Binder replacements against a Bacillales formyltransferase family protein

Target, a formyltransferase family protein from Bacillales (possibly one domain): MTNIAIFASGSGSNFENIVKHIQTGQLSGINVTALYTDNEGVPCIDRANNLNIPIHINKPKDFSSKSLYEQHLLKLLSSEEVQWIVLA

Starting nanobody, numbered sequentially along the chain: EVKLVESGGGLVQPGGSLRLSCAASGSTFNLNLMGWYRQTPGKQRDLVADITRDGNPLYGDSVKGRFTISRDNTKNTVYLQMNSLKPEDTAVYYCYGMVRRGGDYWGQGTQVTVSS

Predicted starting complex, target first:
Amino acid sequence: MTNIAIFASGSGSNFENIVKHIQTGQLSGINVTALYTDNEGVPCIDRANNLNIPIHINKPKDFSSKSLYEQHLLKLLSSEEVQWIVLA
Amino acid sequence: EVKLVESGGGLVQPGGSLRLSCAASGSTFNLNLMGWYRQTPGKQRDLVADITRDGNPLYGDSVKGRFTISRDNTKNTVYLQMNSLKPEDTAVYYCYGMVRRGGDYWGQGTQVTVSS
């Protein structure tokens, strides 16, 4: 079982397509740990909720530097045992 | 499924100290990351510090060396020891938690005021 995290910032249509292929068994051996998004109130969040995918919202502006933001994301990804990141 | 309740905020003089606590209840089994953010009215919310279940901390640049984060996994509680407080540390401090394969959780906030 391979753990993946999917990143999306807006519509989330690619995110939704990927998740549906996994949930219907067209892509086997893959677990989506969460949607990671950098924004609130965007359609990808609605899509994640409809698909019962956990959501993590991490806004770069909440961090005093890009380095701090990236360190925070790495800690989250590591804590979820993510092996692959998909940019959607 | 997780509730976060902050305590320990208040009014303090510059140079003083406060200790914040945040207790988690509910489905805390996989509460892998806990931490603190702060926000001053009219300003952006900033990460103050976070800490993993195994005790690996991360600090915001403006608090490094003055604040210490720790957690007690048996009580599902995170602490923020704030020393050498400055007026610019005045903010509402929010507890944050992340559940592995679950969601993000936030407390209601506790006010810290450092009067000059």

Nothing was measured at the bench; all structures and binding effects are predictions.

Round 1. With R53K and M98F, the binder was predicted to bind more avidly, and this variant became the incumbent. CDR2 position 53 made no steady contact before or after. In CDR3, F98 kept the methionine's packing on target H56 and L76 and added E80. The broader aromatic ring plausibly filled this site better, although neither replacement was tested alone.

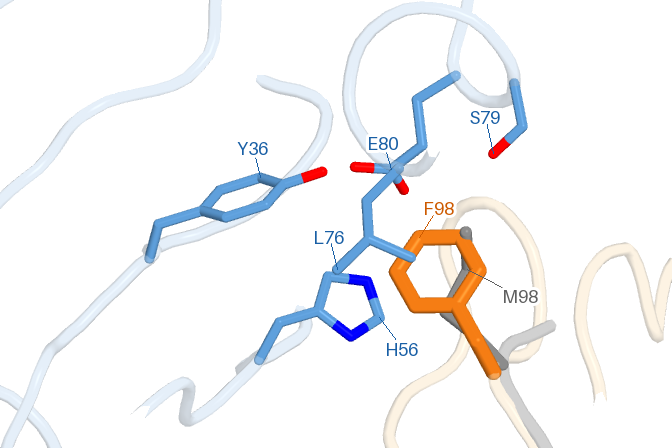
M98F near target H56, L76 and E80, with the old side chain gray, the new one orange and target residues blue. Throughout, dashed lines are the polar contacts of just the one model drawn; the text counts only contacts that most of the models share.

Round 2. The predicted interface with D50N was far worse than the incumbent's, which stayed. In CDR2, D50 had hydrogen-bonded to target H72 and formed a salt bridge with K75. The neutral amide hydrogen-bonded to both, suggesting that the loss lay in leaving the lysine without an opposite charge.

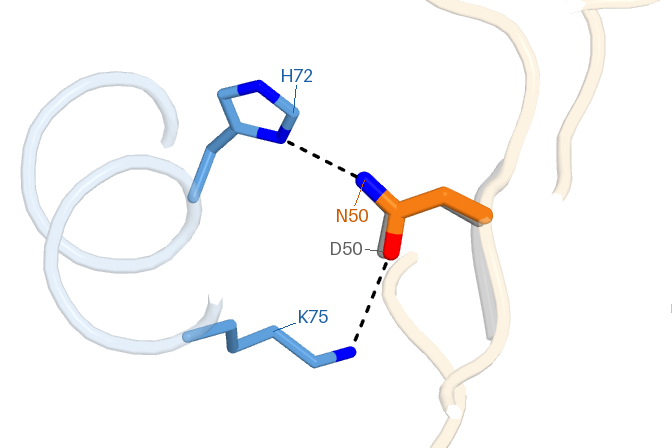
D50N near target H72 and K75.

Round 3. Once L58W and D104S were introduced, modelled binding was far looser, and both were dropped. CDR2's L58 had rested against target L68, Q71, H72 and K75, while CDR3's D104 hydrogen-bonded to H56 and the I57 backbone. The variant could not be placed reliably; either the bulky indole or the lost carboxylate might have been responsible.

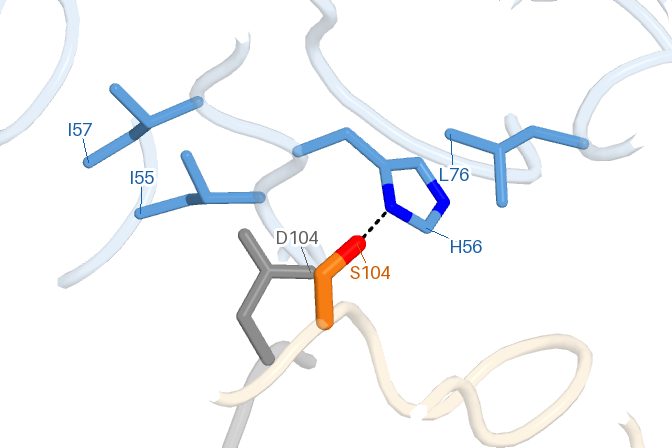
D104S near target I55, H56 and I57.

Round 4. Versus the incumbent, N56K, L58N, Y59W and G103D were together predicted to bind far worse and were discarded. Binder N56 had made a backbone hydrogen bond with target K75, whereas Y59 and G103 only grazed the target. No dependable pose emerged. Possibly K56 repelled K75, or a polar residue at 58 suited the leucine's packing site poorly.

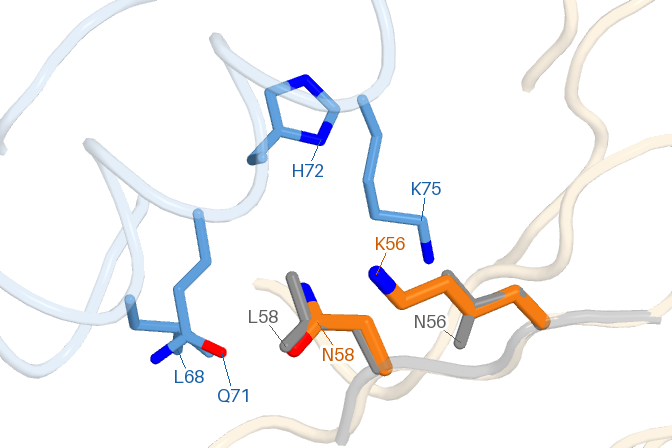
L58N and N56K, laid onto the earlier design's pose, near target L68, Q71, H72 and K75.

Round 5. With N32S, T52S, L58P and F98Y, the binder was expected to bind far less tightly, so the incumbent stood. CDR1's N32 had hydrogen-bonded to the target's S79 backbone, and T52 had brushed K75. The new binding position was uncertain. Proline might have distorted CDR2, but its effect could not be separated from the others.

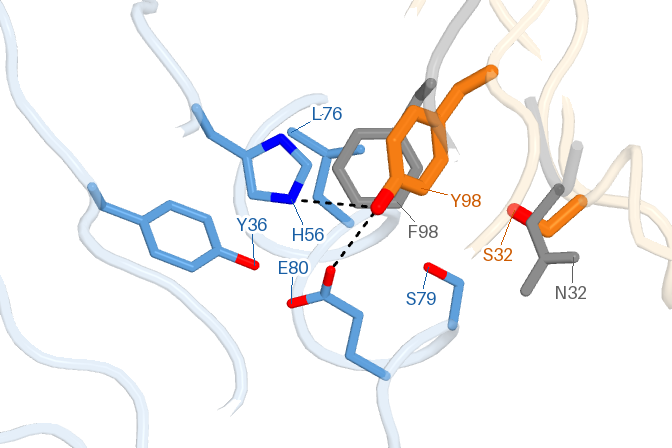
F98Y and N32S near target H56, L76, S79 and E80.

Round 6. With N32W, the modelled binder gripped the target more avidly, and the replacement was kept. Tryptophan gave up the hydrogen bond but still packed on target S79. Binder N56 also lost its bond to K75, L58 its contact with Q71, and R100 its salt bridge with E81. These contacts did not explain the gain, though the large ring may have buried more surface.

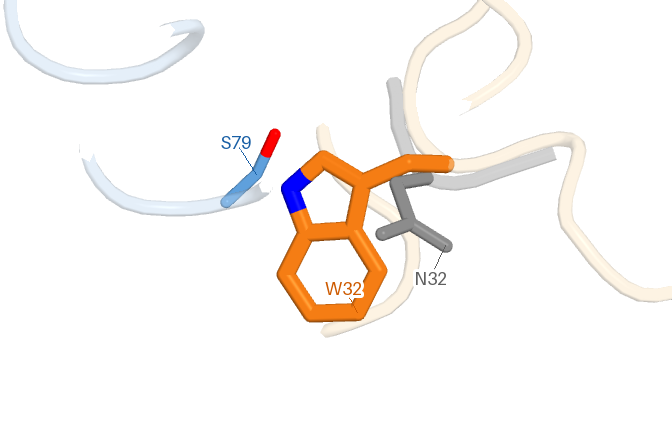
N32W near target S79.

Round 7. The modelled interface with V99F was worse than the incumbent's, and valine stayed. Both side chains at this CDR3 position scarcely reached target H56 and E80, but binder R101 lost its packing on E80. The added bulk perhaps disturbed the loop without offering a contact of its own.

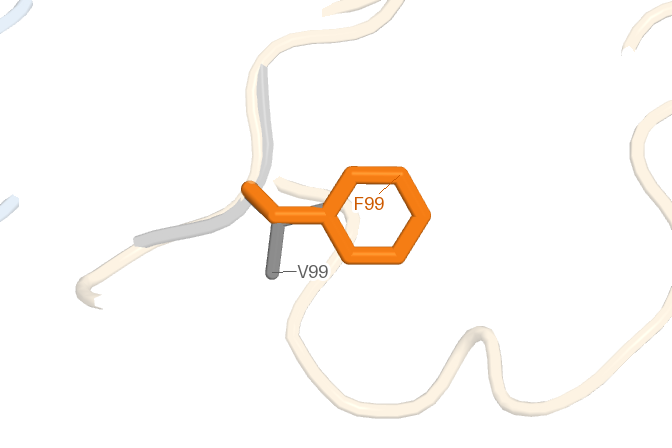
V99F, with no target residue close enough to be drawn.

Round 8. Once W32N, F98Y, R101G and G103N were made, predicted binding was far looser, and none was kept. Binder R101 had packed on target T33 and E80, hydrogen-bonded to E80 and paired with E81. Removing that side chain along with the W32 ring could have been costly, but no trustworthy pose was available to show it.

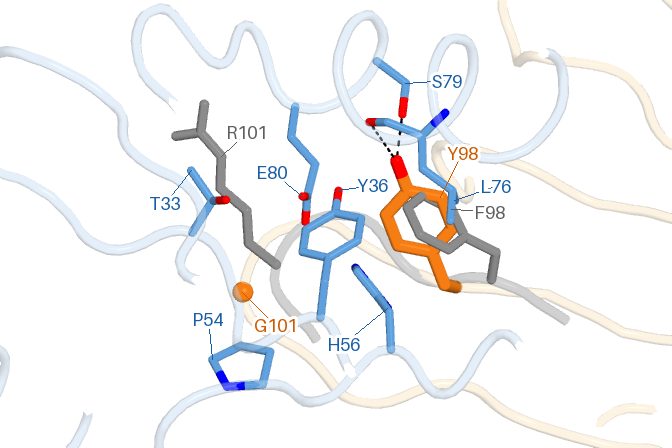
F98Y and R101G near target T33, H56, L76 and E80.

Round 9. Versus the incumbent, D50N, T52D, Y59T and G103N were together predicted to bind better, and all were carried forward. N50 kept the hydrogen bond to target H72, while D52 took over the salt bridge with K75. That handover probably explained why D50N, so costly in round 2, was now tolerated. N103 added a hydrogen bond to the target's I55 backbone, although D104 lost its bond to I57. Binder position 59 still only skimmed L68. No single replacement could be credited.

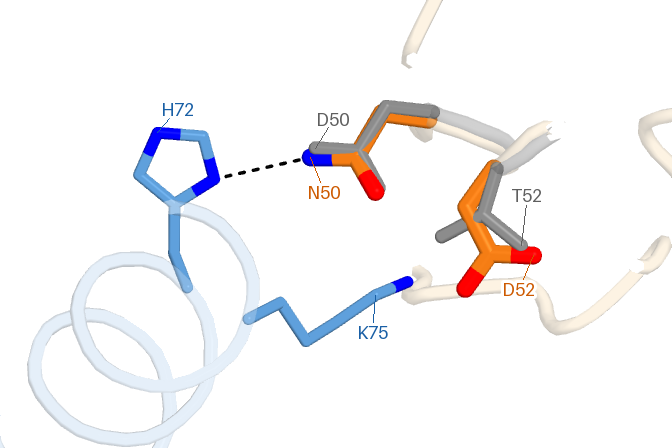
D50N and T52D near target H72 and K75.

Round 10. With K53R, T59Y, F98A and N103G, the binder was expected to bind far less tightly, and the incumbent remained. Positions 53 and 59 stayed peripheral. Alanine hardly reached target H56 and L76, and glycine lost the bond to I55. These losses in CDR3 offered the likeliest explanation, despite new packing by binder L33, L58 and Y96.

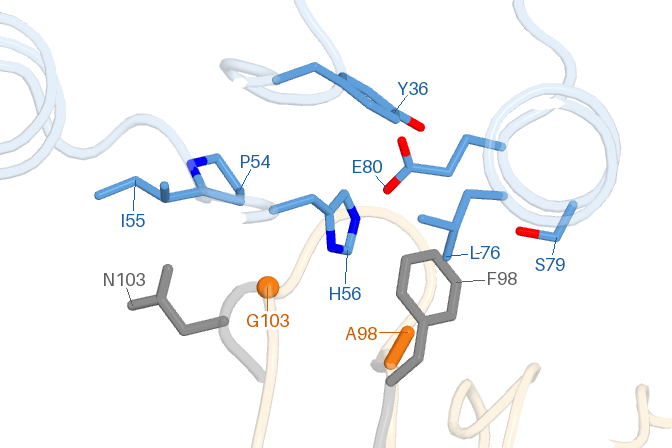
F98A and N103G near target I55, H56, L76 and E80.

Round 11. With D104N, the binder was predicted to bind less avidly, so aspartate was retained. Asparagine still hydrogen-bonded to target H56 but no longer packed on it. Since the two side chains are similar in size, a carboxylate seemed the better partner for this histidine.

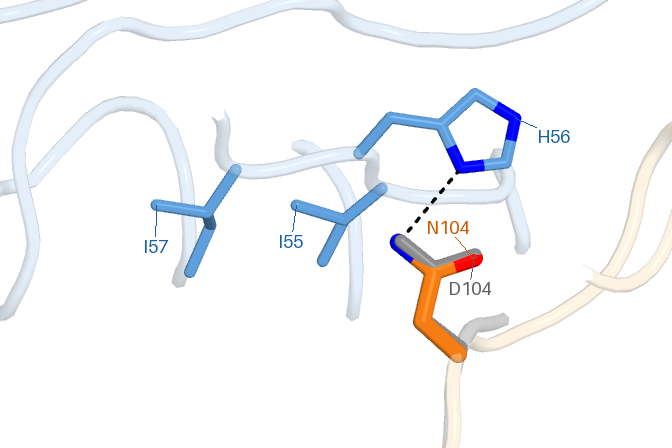
D104N near target I55, H56 and I57.

Round 12. The computed interface with L33D and L58F was far worse than the incumbent's, and both were rejected. CDR1's L33 had lain at the edge of target K75 and L76, and L58 against L68, Q71 and H72. With the pose unresolved, a charge near L76 and a rigid ring at 58 were both possible causes.

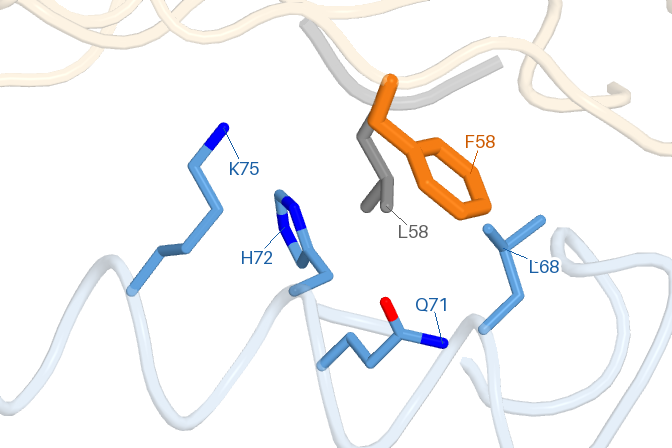
L58F, laid onto the earlier design's pose, near target L68, Q71, H72 and K75.

Round 13. Once D104E was introduced, modelled binding was far looser, and aspartate again stayed. Glutamate packed on target H56 but lost the hydrogen bond. Charge alone was apparently insufficient: the extra methylene probably put the carboxylate out of position.

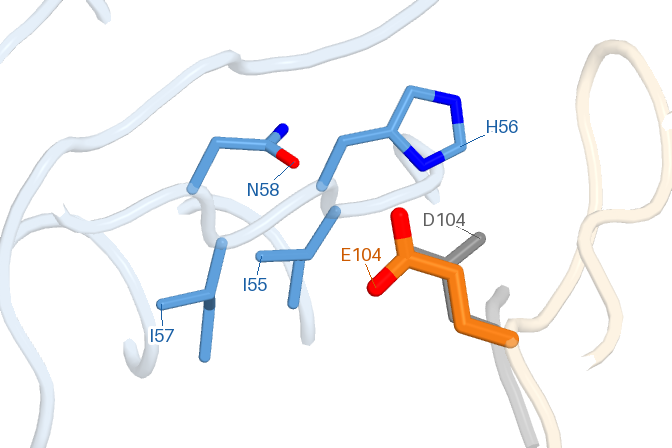
D104E near target I55, H56, I57 and N58.

Round 14. Versus the incumbent, F98Y was predicted to bind worse and was set aside. Tyrosine preserved the packing on target H56, L76 and E80 and added hydrogen bonds to S79, E80 and the L76 backbone. Those bonds may not have repaid the cost of stripping water from the hydroxyl.

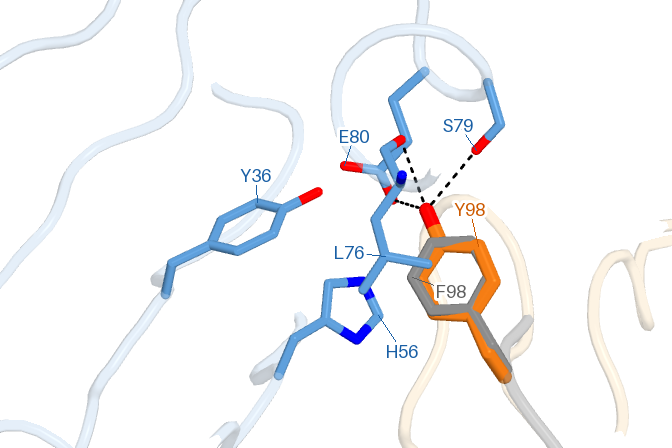
F98Y near target H56, L76, S79 and E80.

Round 15. With N56Y and L58F, the binder was expected to bind far less tightly, leaving the incumbent in place. N56 had regained its backbone bond with target K75 in round 9. The variant yielded no convincing pose, perhaps because two rings crowded CDR2 against the target helix.

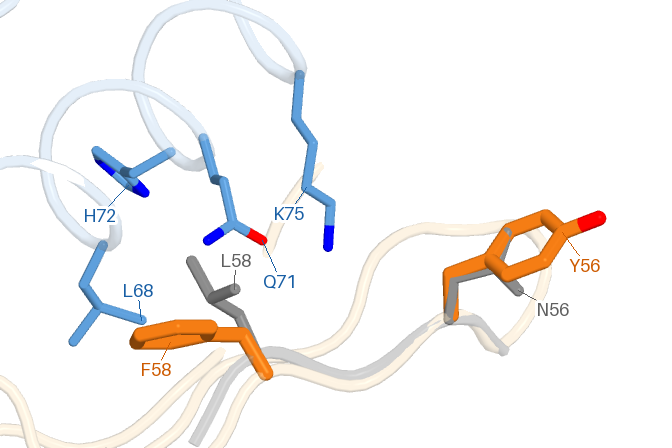
L58F and N56Y, laid onto the earlier design's pose, near target L68, Q71, H72 and K75.

Round 16. With L33M, D52Q, L58Y and N103T, the binder was predicted to bind far less avidly, and none was adopted. The replacements removed the charge paired with target K75, enlarged residue 58 and changed the residue bonded to I55. Any of these could have mattered, as the variant's placement remained unclear.

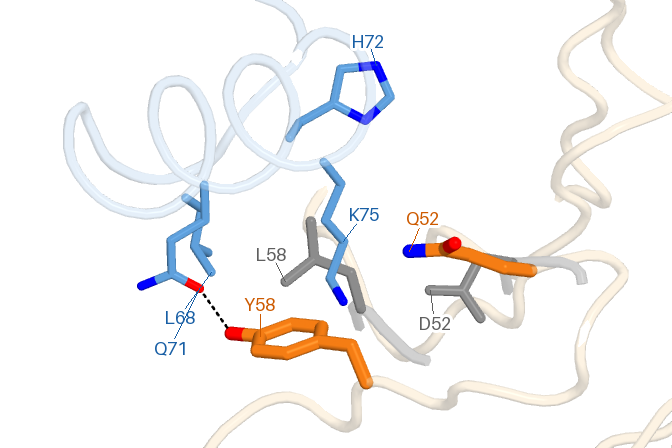
L58Y and D52Q near target L68, Q71, H72 and K75.

The round 9 design was the best overall, with a confidently modelled interface and far better predicted binding than the start. It carried N32W, D50N, T52D, R53K, Y59T, M98F and G103N.

Final sequence: EVKLVESGGGLVQPGGSLRLSCAASGSTFNLWLMGWYRQTPGKQRDLVANIDKDGNPLTGDSVKGRFTISRDNTKNTVYLQMNSLKPEDTAVYYCYGFVRRGNDYWGQGTQVTVSS

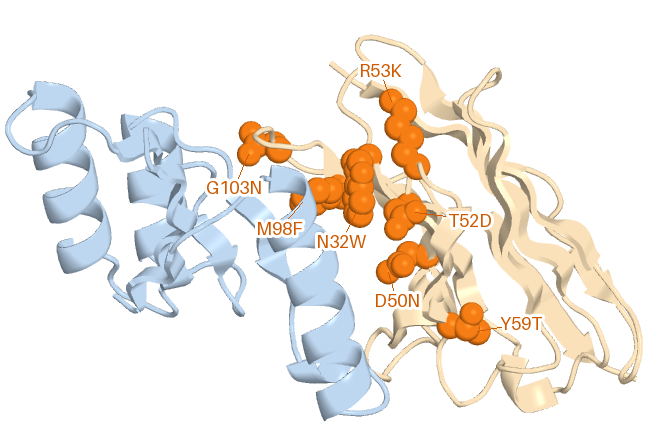
The final complex, with the target pale blue, the binder pale orange and side chains that differ from the start as orange spheres.

Against this target, the predictions favored tryptophan at binder position 32, lying on target K75 and S79, and phenylalanine at 98, against H56, L76 and E80. They favored an acidic partner for target K75, from binder 50 or 52, and aspartate specifically at 104 for H56. The best model also used binder N50 to bond with target H72, N103 with the I55 backbone, and R101 with E80 and E81. Binder framework residues Y37, Q44, R45, L47 and D61, never varied, held the target's K61 to L68 stretch.

Leucine looked safest at binder 58: every variant replacing it lost a reliable pose, though each carried other replacements too. The predictions argued against leaving target K75 without a countercharge, neutralizing or lengthening binder D104, adding a hydroxyl to F98, or placing phenylalanine at 99.